User: What surface does this binder cover on its target, a phosphopantetheine-binding protein from Actinomycetes?

Target: MTATETAVAAMWAELLGVTPGSVDDDFFELGGQSLTMVRFLARVQETYGIELPVDLLFTGDFTVAEAARAIDRGRLEAAGDTEIAALLTELESLSDEDVLALLAEED

Starting binder: GPSPGERELKEALRKENIGLIVQYIDQVVREHRARGPADTRTDEEVEREAIRNSRRFLRRLGEFTEEEIEEILAIALERARELLAAQ

The predicted pose of the binder on its target:
Amino acid sequence: MTATETAVAAMWAELLGVTPGSVDDDFFELGGQSLTMVRFLARVQETYGIELPVDLLFTGDFTVAEAARAIDRGRLEAAGDTEIAALLTELESLSDEDVLALLAEED
Amino acid sequence: GPSPGERELKEALRKENIGLIVQYIDQVVREHRARGPADTRTDEEVEREAIRNSRRFLRRLGEFTEEEIEEILAIALERARELLAAQ
Repeated sequence: MTATETAVAAMWAELLGVTPGSVDDDFFELGGQSLTMVRFLARVQETYGIELPVDLLFTGDFTVAEAARAIDRGRLEAAGDTEIAALLTELESLSDEDVLALLAEED
Repeated sequence: GPSPGERELKEALRKENIGLIVQYIDQVVREHRARGPADTRTDEEVEREAIRNSRRFLRRLGEFTEEEIEEILAIALERARELLAAQ
């Protein structure tokens, strides 16, 4: 199990009162419902600062593995967006020489 | 009958599920359109698949009757089509 899979399994155990036996266990087959699903999505937002994609709920199995994969993907996207936003802010305040020096540091 | 608090919760969950399904239909139709000729399905075929998946989801929750499920799906589809037409 990955670190994210371990965290998801722990969240589901707390929310559902049942510890997933594998990363292939489905949230709704473990007794998940609308209320516990909303709480899980809120817990993901609180823990990782991301919103899970809605198609995760509707397409295929909503397993520990699939939720963890969606979290990891969302975290990578958020990290990239933050770096881009910071760079754009610096570019607005920098000369061309400063921009070139900053880009050389990112090697 | 259900208590006032239980009725209020069920209505909130109904609205939440409508919103999620609207987002889902909008997303899959936009992704379908973005694929162009490689995806030969019509918008209507994509919508039917999304509705089928959404119906399965709502049934799995066990919180709504079959009549309530079809009302939720009809509302969500109409709203998604309005959003898609506004583009």

Expert: It covers a patch of short helices and loops, with exposed hydrophobic side chains bordered by polar and acidic ones. The structures here are models, and every verdict on binding is a prediction drawn from them, not a measurement.

User: Mutations are all in the binder, and each trial is compared with the current lead, initially the starting design. Do L20V and Y24R, in helix 1, make it a weaker binder?

Expert: Yes, far weaker by prediction, with no reliable docked arrangement. Originally L20 grazes target M37, V54, L57 and F58, while Y24 rests against target D55, F58 and T59. A shorter side chain and a charged one probably cover this greasy patch poorly.

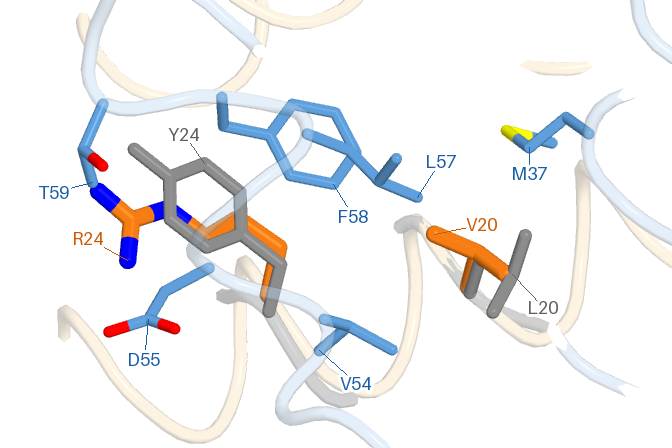
L20V and Y24R near target M37, V54, D55, L57, F58 and T59, with old side chains gray, new ones orange and target residues blue. Each close-up shows one of several predicted models, with close polar atoms joined by dashes; the description keeps to bonds found in a majority of the models.

User: Do I21F and Q27S, also in helix 1, cost us any binding?

Expert: Yes, the predicted loss is large, and placement becomes uncertain. In the lead, I21 leans on target F58 and Q27 brushes target V54 and D55. The bulkier ring might crowd F58, but the mutations cannot be separated.

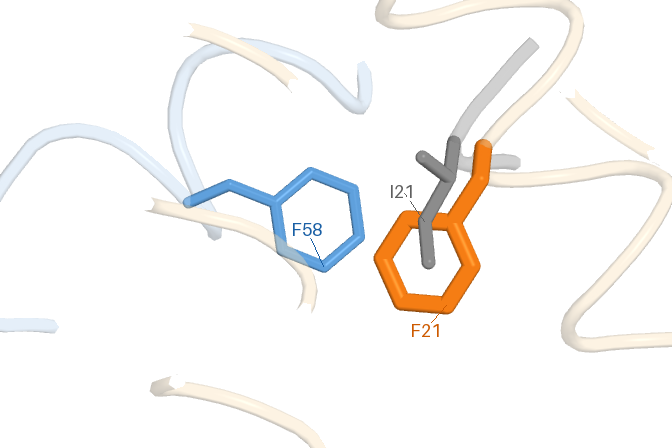
I21F beside target F58.

User: Do L20S and Y24S make the binder stickier?

Expert: No, it is predicted to be far less sticky, and finds no convincing fit. Small polar serines would leave the hydrophobic surface around target F58 uncovered.

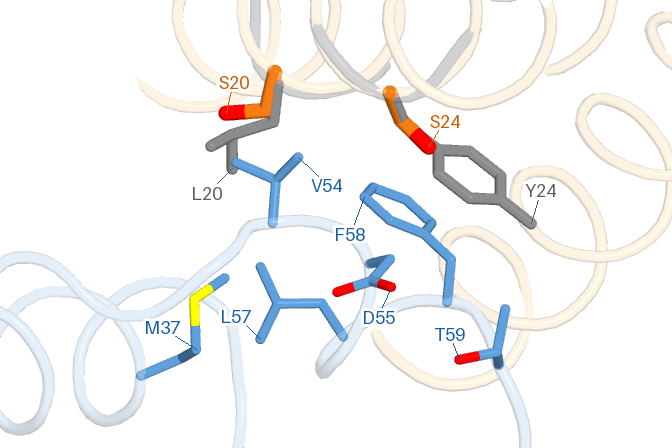
L20S and Y24S, laid onto the earlier pose, with target M37, V54, D55, L57, F58 and T59.

User: After Q23E in helix 1, does it bind more or less avidly?

Expert: Apparently neither; predicted binding is about the same. Glutamate, similar in shape to glutamine, still lies against target V54, and binder E16 picks up target V38. The starting design remains the lead.

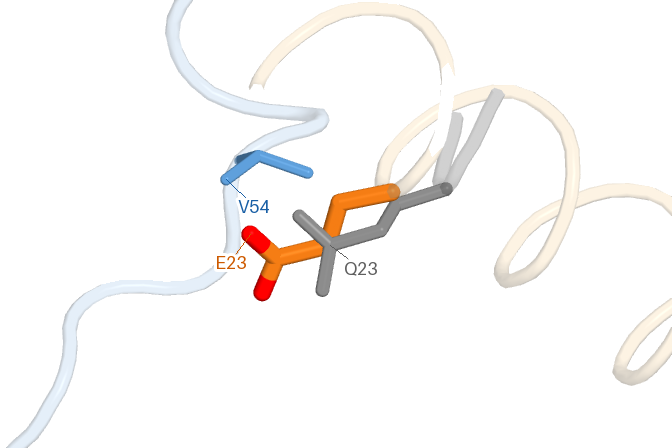
Q23E beside target V54.

User: Comment on whether Y24R with Q27R favours or disfavours binding.

Expert: The pair strongly disfavours it in the model, leaving no trustworthy complex. Arginines could in principle pair with target D55, but that evidently does not make up for replacing the ring against target F58 and T59.

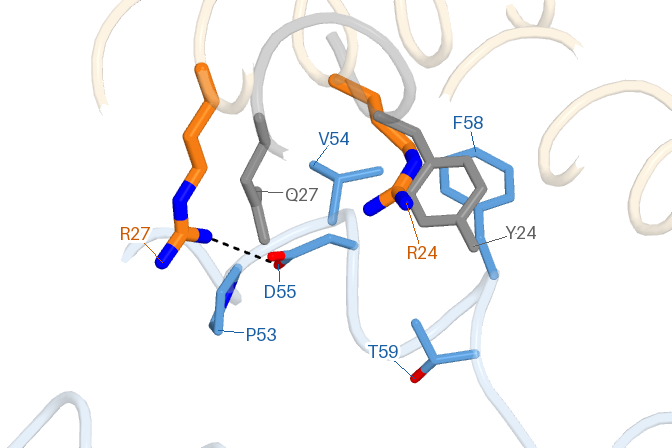
Y24R and Q27R near target P53, V54, D55, F58 and T59.

User: Do F57Y in helix 2 and E63Q in the following loop weaken binding?

Expert: Yes, it is predicted to be weaker. Binder F57 touches target F28, M37, L57 and F58, whereas tyrosine keeps only L57 and F58, perhaps because its hydroxyl suits that nonpolar pocket poorly. Binder E63 hydrogen-bonds to the side chain and backbone of target S34, and glutamine holds nothing steadily. Either loss could matter.

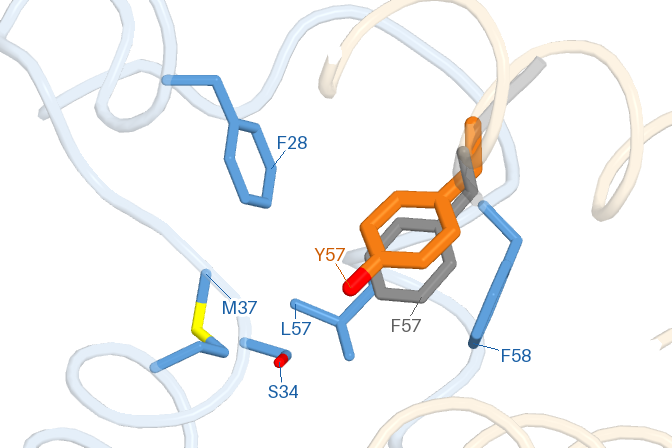
F57Y among target F28, S34, M37, L57 and F58.

User: Do Y24F and S54A, the latter in helix 2, cost us anything?

Expert: No, the design gains predicted binding and becomes the current lead. Binder F24 keeps tyrosine's contacts with target D55, F58 and T59, and binder A54 meets F58 as serine does. Each mutation removes a hydroxyl, which plausibly suits this hydrophobic surface, though neither can be credited alone.

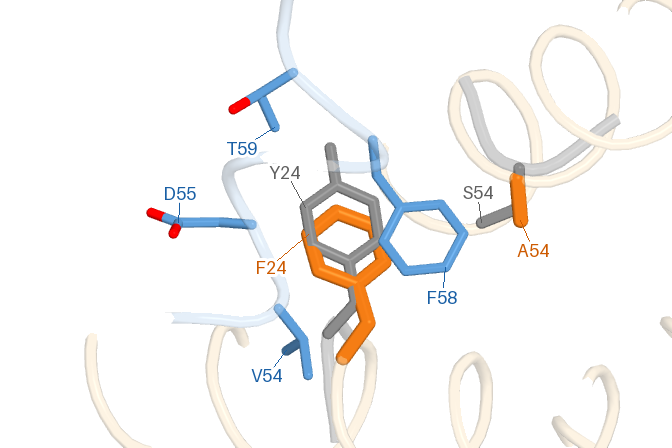
Y24F and S54A with target V54, D55, F58 and T59.

User: Does E11K in helix 1 make it stickier?

Expert: No, about equally sticky by prediction. Neither side chain makes lasting contact with the target, which may be why the charge reversal goes unnoticed. It is not kept.

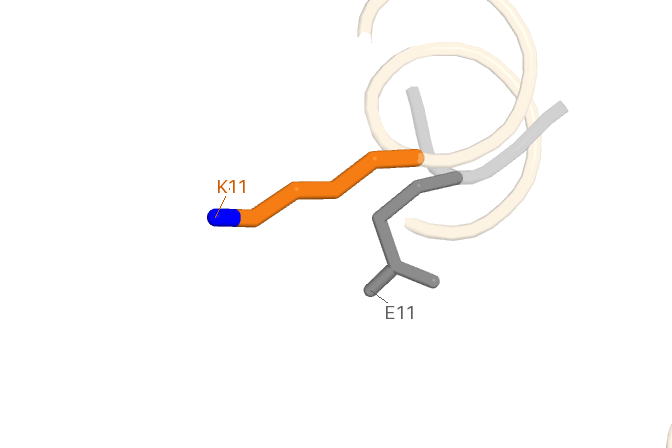
E11K, with no target residue close enough to draw.

User: After F24L, is binding more or less avid?

Expert: Far less avid, the model suggests. Leucine retains target D55 and F58 but loses T59. Since this mutation comes alone, hydrophobicity seems insufficient here; the ring's reach and flat face probably matter.

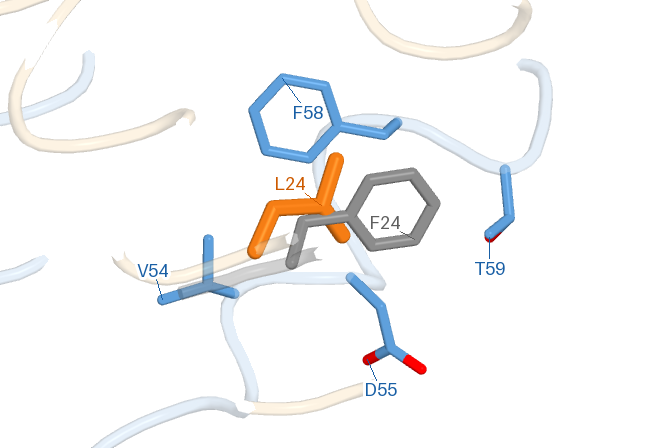
F24L against target V54, D55, F58 and T59.

User: Does I21L, together with R60K in helix 2, favour binding?

Expert: It strongly disfavours predicted binding. Binder L21 still touches target F58, and K60 keeps the salt bridge to target D26 while also meeting F28. Binder A54 loses target F58, hinting at disturbed packing, but the contacts hardly explain so large a drop.

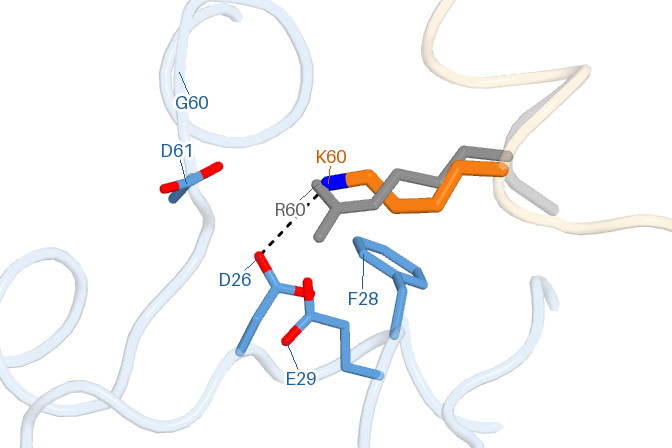
R60K near target D26, F28, E29, G60 and D61.

User: Do L13P and F24K, both in helix 1, make a weaker binder?

Expert: Yes, a far weaker one in the prediction, with no dependable binding position. The lead's L13 lies against target S34 and L35. Proline there may distort the helix, while lysine puts a charge where the ring covers target F58.

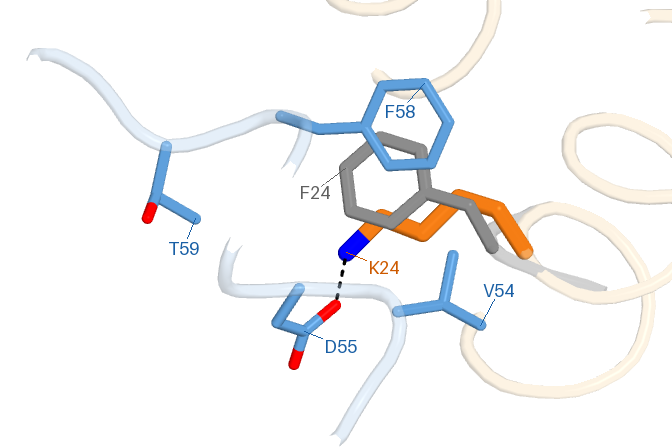
F24K near target V54, D55, F58 and T59.

User: Is there a cost to Q23E with V29Y, in the same helix?

Expert: No, computed binding improves, and both pass into the current lead. Binder position 23 stays against target V54, and position 29 has no stable target contact before or after. Q23E alone is neutral in the starting design, which points tentatively to V29Y, but the contacts offer no explanation.

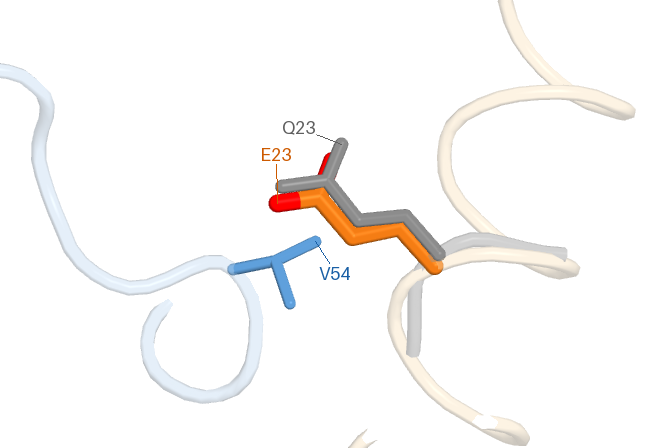
Q23E next to target V54.

User: Do E16I and G19P in helix 1 make it stickier?

Expert: Yes, it is modelled as stickier, and both are kept. Binder E16 touches target V38; isoleucine reaches S34 too and is a more natural partner for valine. Position 19 stays off the target, though proline may stiffen the binder. Elsewhere, binder L61 gains a backbone hydrogen bond to target Q33, while binder L13 slips off target S34 and L35, and binder F24 off target V54. The credit cannot be divided.

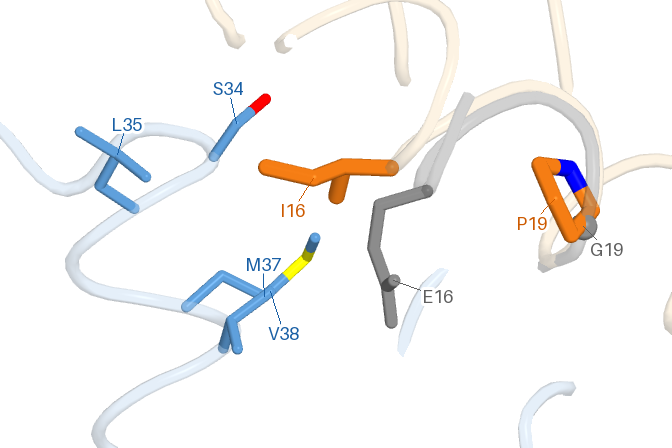
E16I and G19P with target S34, L35, M37 and V38.

User: After L13W, plus L61S in helix 2, does it bind more or less avidly?

Expert: Much less avidly, going by the prediction. Binder position 13 merely trades a glancing touch on target S34 for one on L35. Binder L61 nestles against target F28 and Q33, but serine only skims them and G32, without the backbone hydrogen bond. Binder R60 also loses a salt bridge to target E29. Losing leucine's bulk is the likelier cause, though it is not isolated.

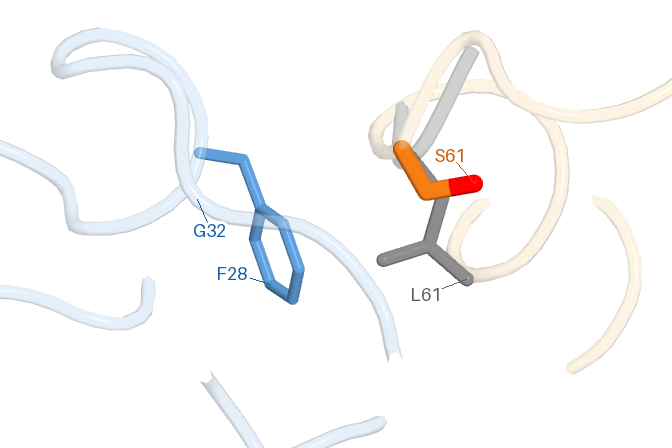
L61S near target F28 and G32, with the old binder laid onto the new pose.

User: Comment on whether G62R, in the loop after helix 2, favours or disfavours binding.

Expert: It favours predicted binding and joins the current lead. Glycine makes no steady contact, whereas arginine lightly brushes target F28 and Q33, and binder F24 regains target V54. Such light contact explains little; a firmer loop or positive charge near an acidic target may help.

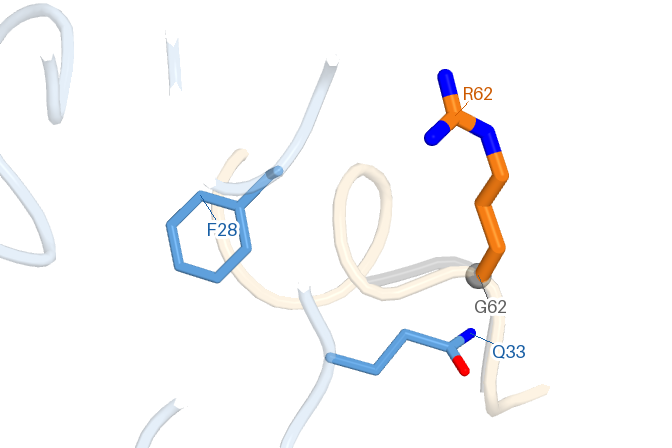
G62R beside target F28 and Q33.

User: Does R60L make it a weaker binder?

Expert: No, predicted binding is essentially unchanged. Leucine gives up the salt bridge to target D26 but stays against target F28, so that charge pair looks dispensable. The lead keeps arginine.

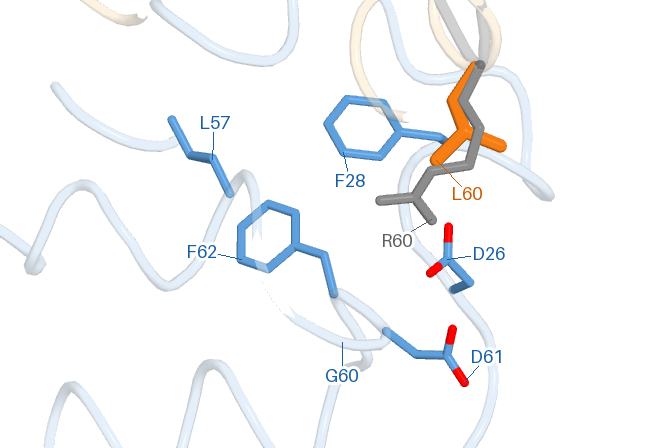
R60L near target D26, F28, L57, G60, D61 and F62.

User: Does F24I, with R56K in helix 2, cost us binding?

Expert: Yes, a great deal of predicted binding is lost. Isoleucine keeps target V54, D55 and F58 but, like leucine, misses T59. Binder R56 forms a salt bridge with target D61 and a hydrogen bond to the backbone of target G60; the shorter lysine holds neither. Binder R60 takes over that hydrogen bond, while binder A54 loses target F58. Both mutations may contribute.

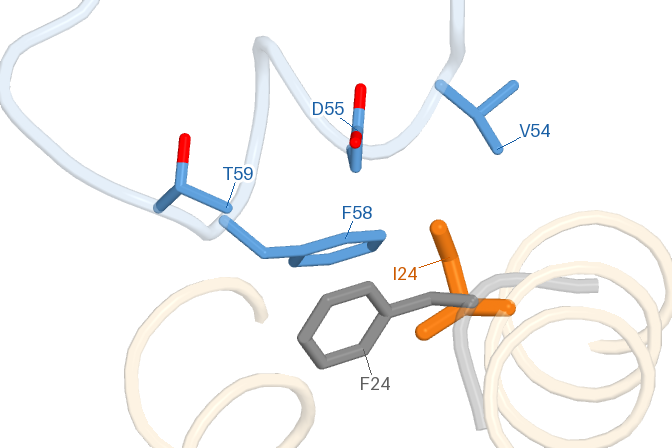
F24I against target V54, D55, F58 and T59.

User: Do R56K and F57P make it stickier?

Expert: No, far less sticky in the model. Lysine again lets go of target G60 and D61. Proline keeps only target F58, abandoning F28, M37 and L57, and probably disrupts helix 2. Binder L20 also loses target M37, binder E63 loses target Q33, and binder L61 loses its hydrogen bond to Q33.

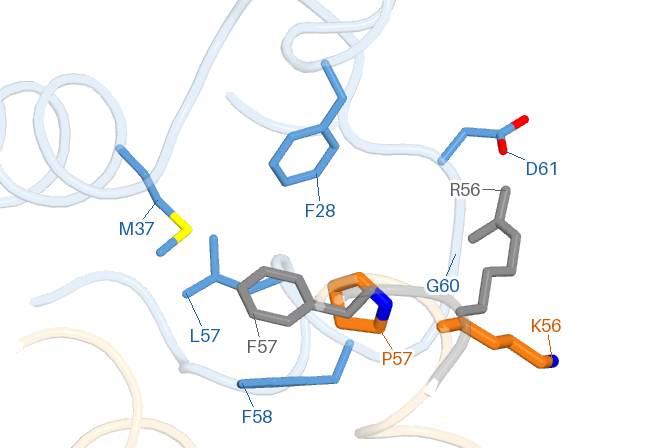
R56K and F57P with target F28, M37, L57, F58, G60 and D61.

User: Which design comes out best overall?

Expert: The one carrying E16I, G19P, Q23E, Y24F, V29Y, S54A and G62R. It is predicted to bind far better than the start, with a confidently modelled interface.

Final binder: GPSPGERELKEALRKINIPLIVEFIDQVYREHRARGPADTRTDEEVEREAIRNARRFLRRLREFTEEEIEEILAIALERARELLAAQ

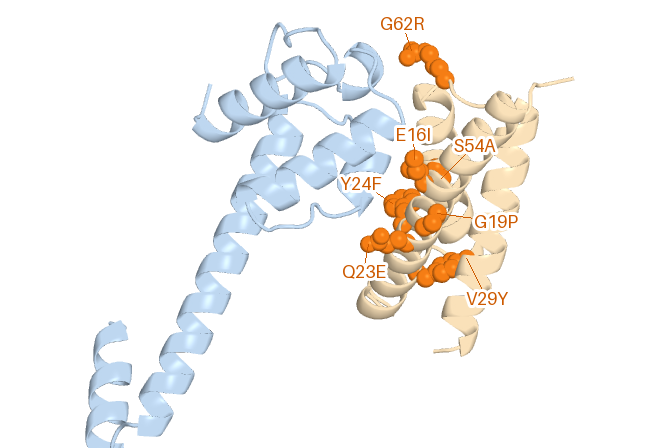
The whole final complex, target pale blue and binder pale orange, with side chains that differ from the start as orange spheres.

User: So what does this target want from a binder?

Expert: The predictions favour a close hydrophobic fit around target F58, made by binder I21, F24, N53, A54 and F57. The clearest preference is an aromatic ring at binder position 24, reaching target T59. Binder F57 fills the pocket lined by target F28, M37 and L57, with binder L20 and L61 alongside, and binder I16 covers target V38.

At the rim, the favoured design has binder R56 pairing with target D61, binder N17 and E63 hydrogen-bonding to target S34, and arginine at binder position 62. Binder positions 11, 23 and 60 tolerate some changes of charge.

The predictions argue against small, charged or aliphatic replacements at binder position 24. More tentatively, since these mutations come in pairs, they argue against shrinking binder L20 or L61, altering I21, R56, F57 or E63, and putting proline at position 13 or 57.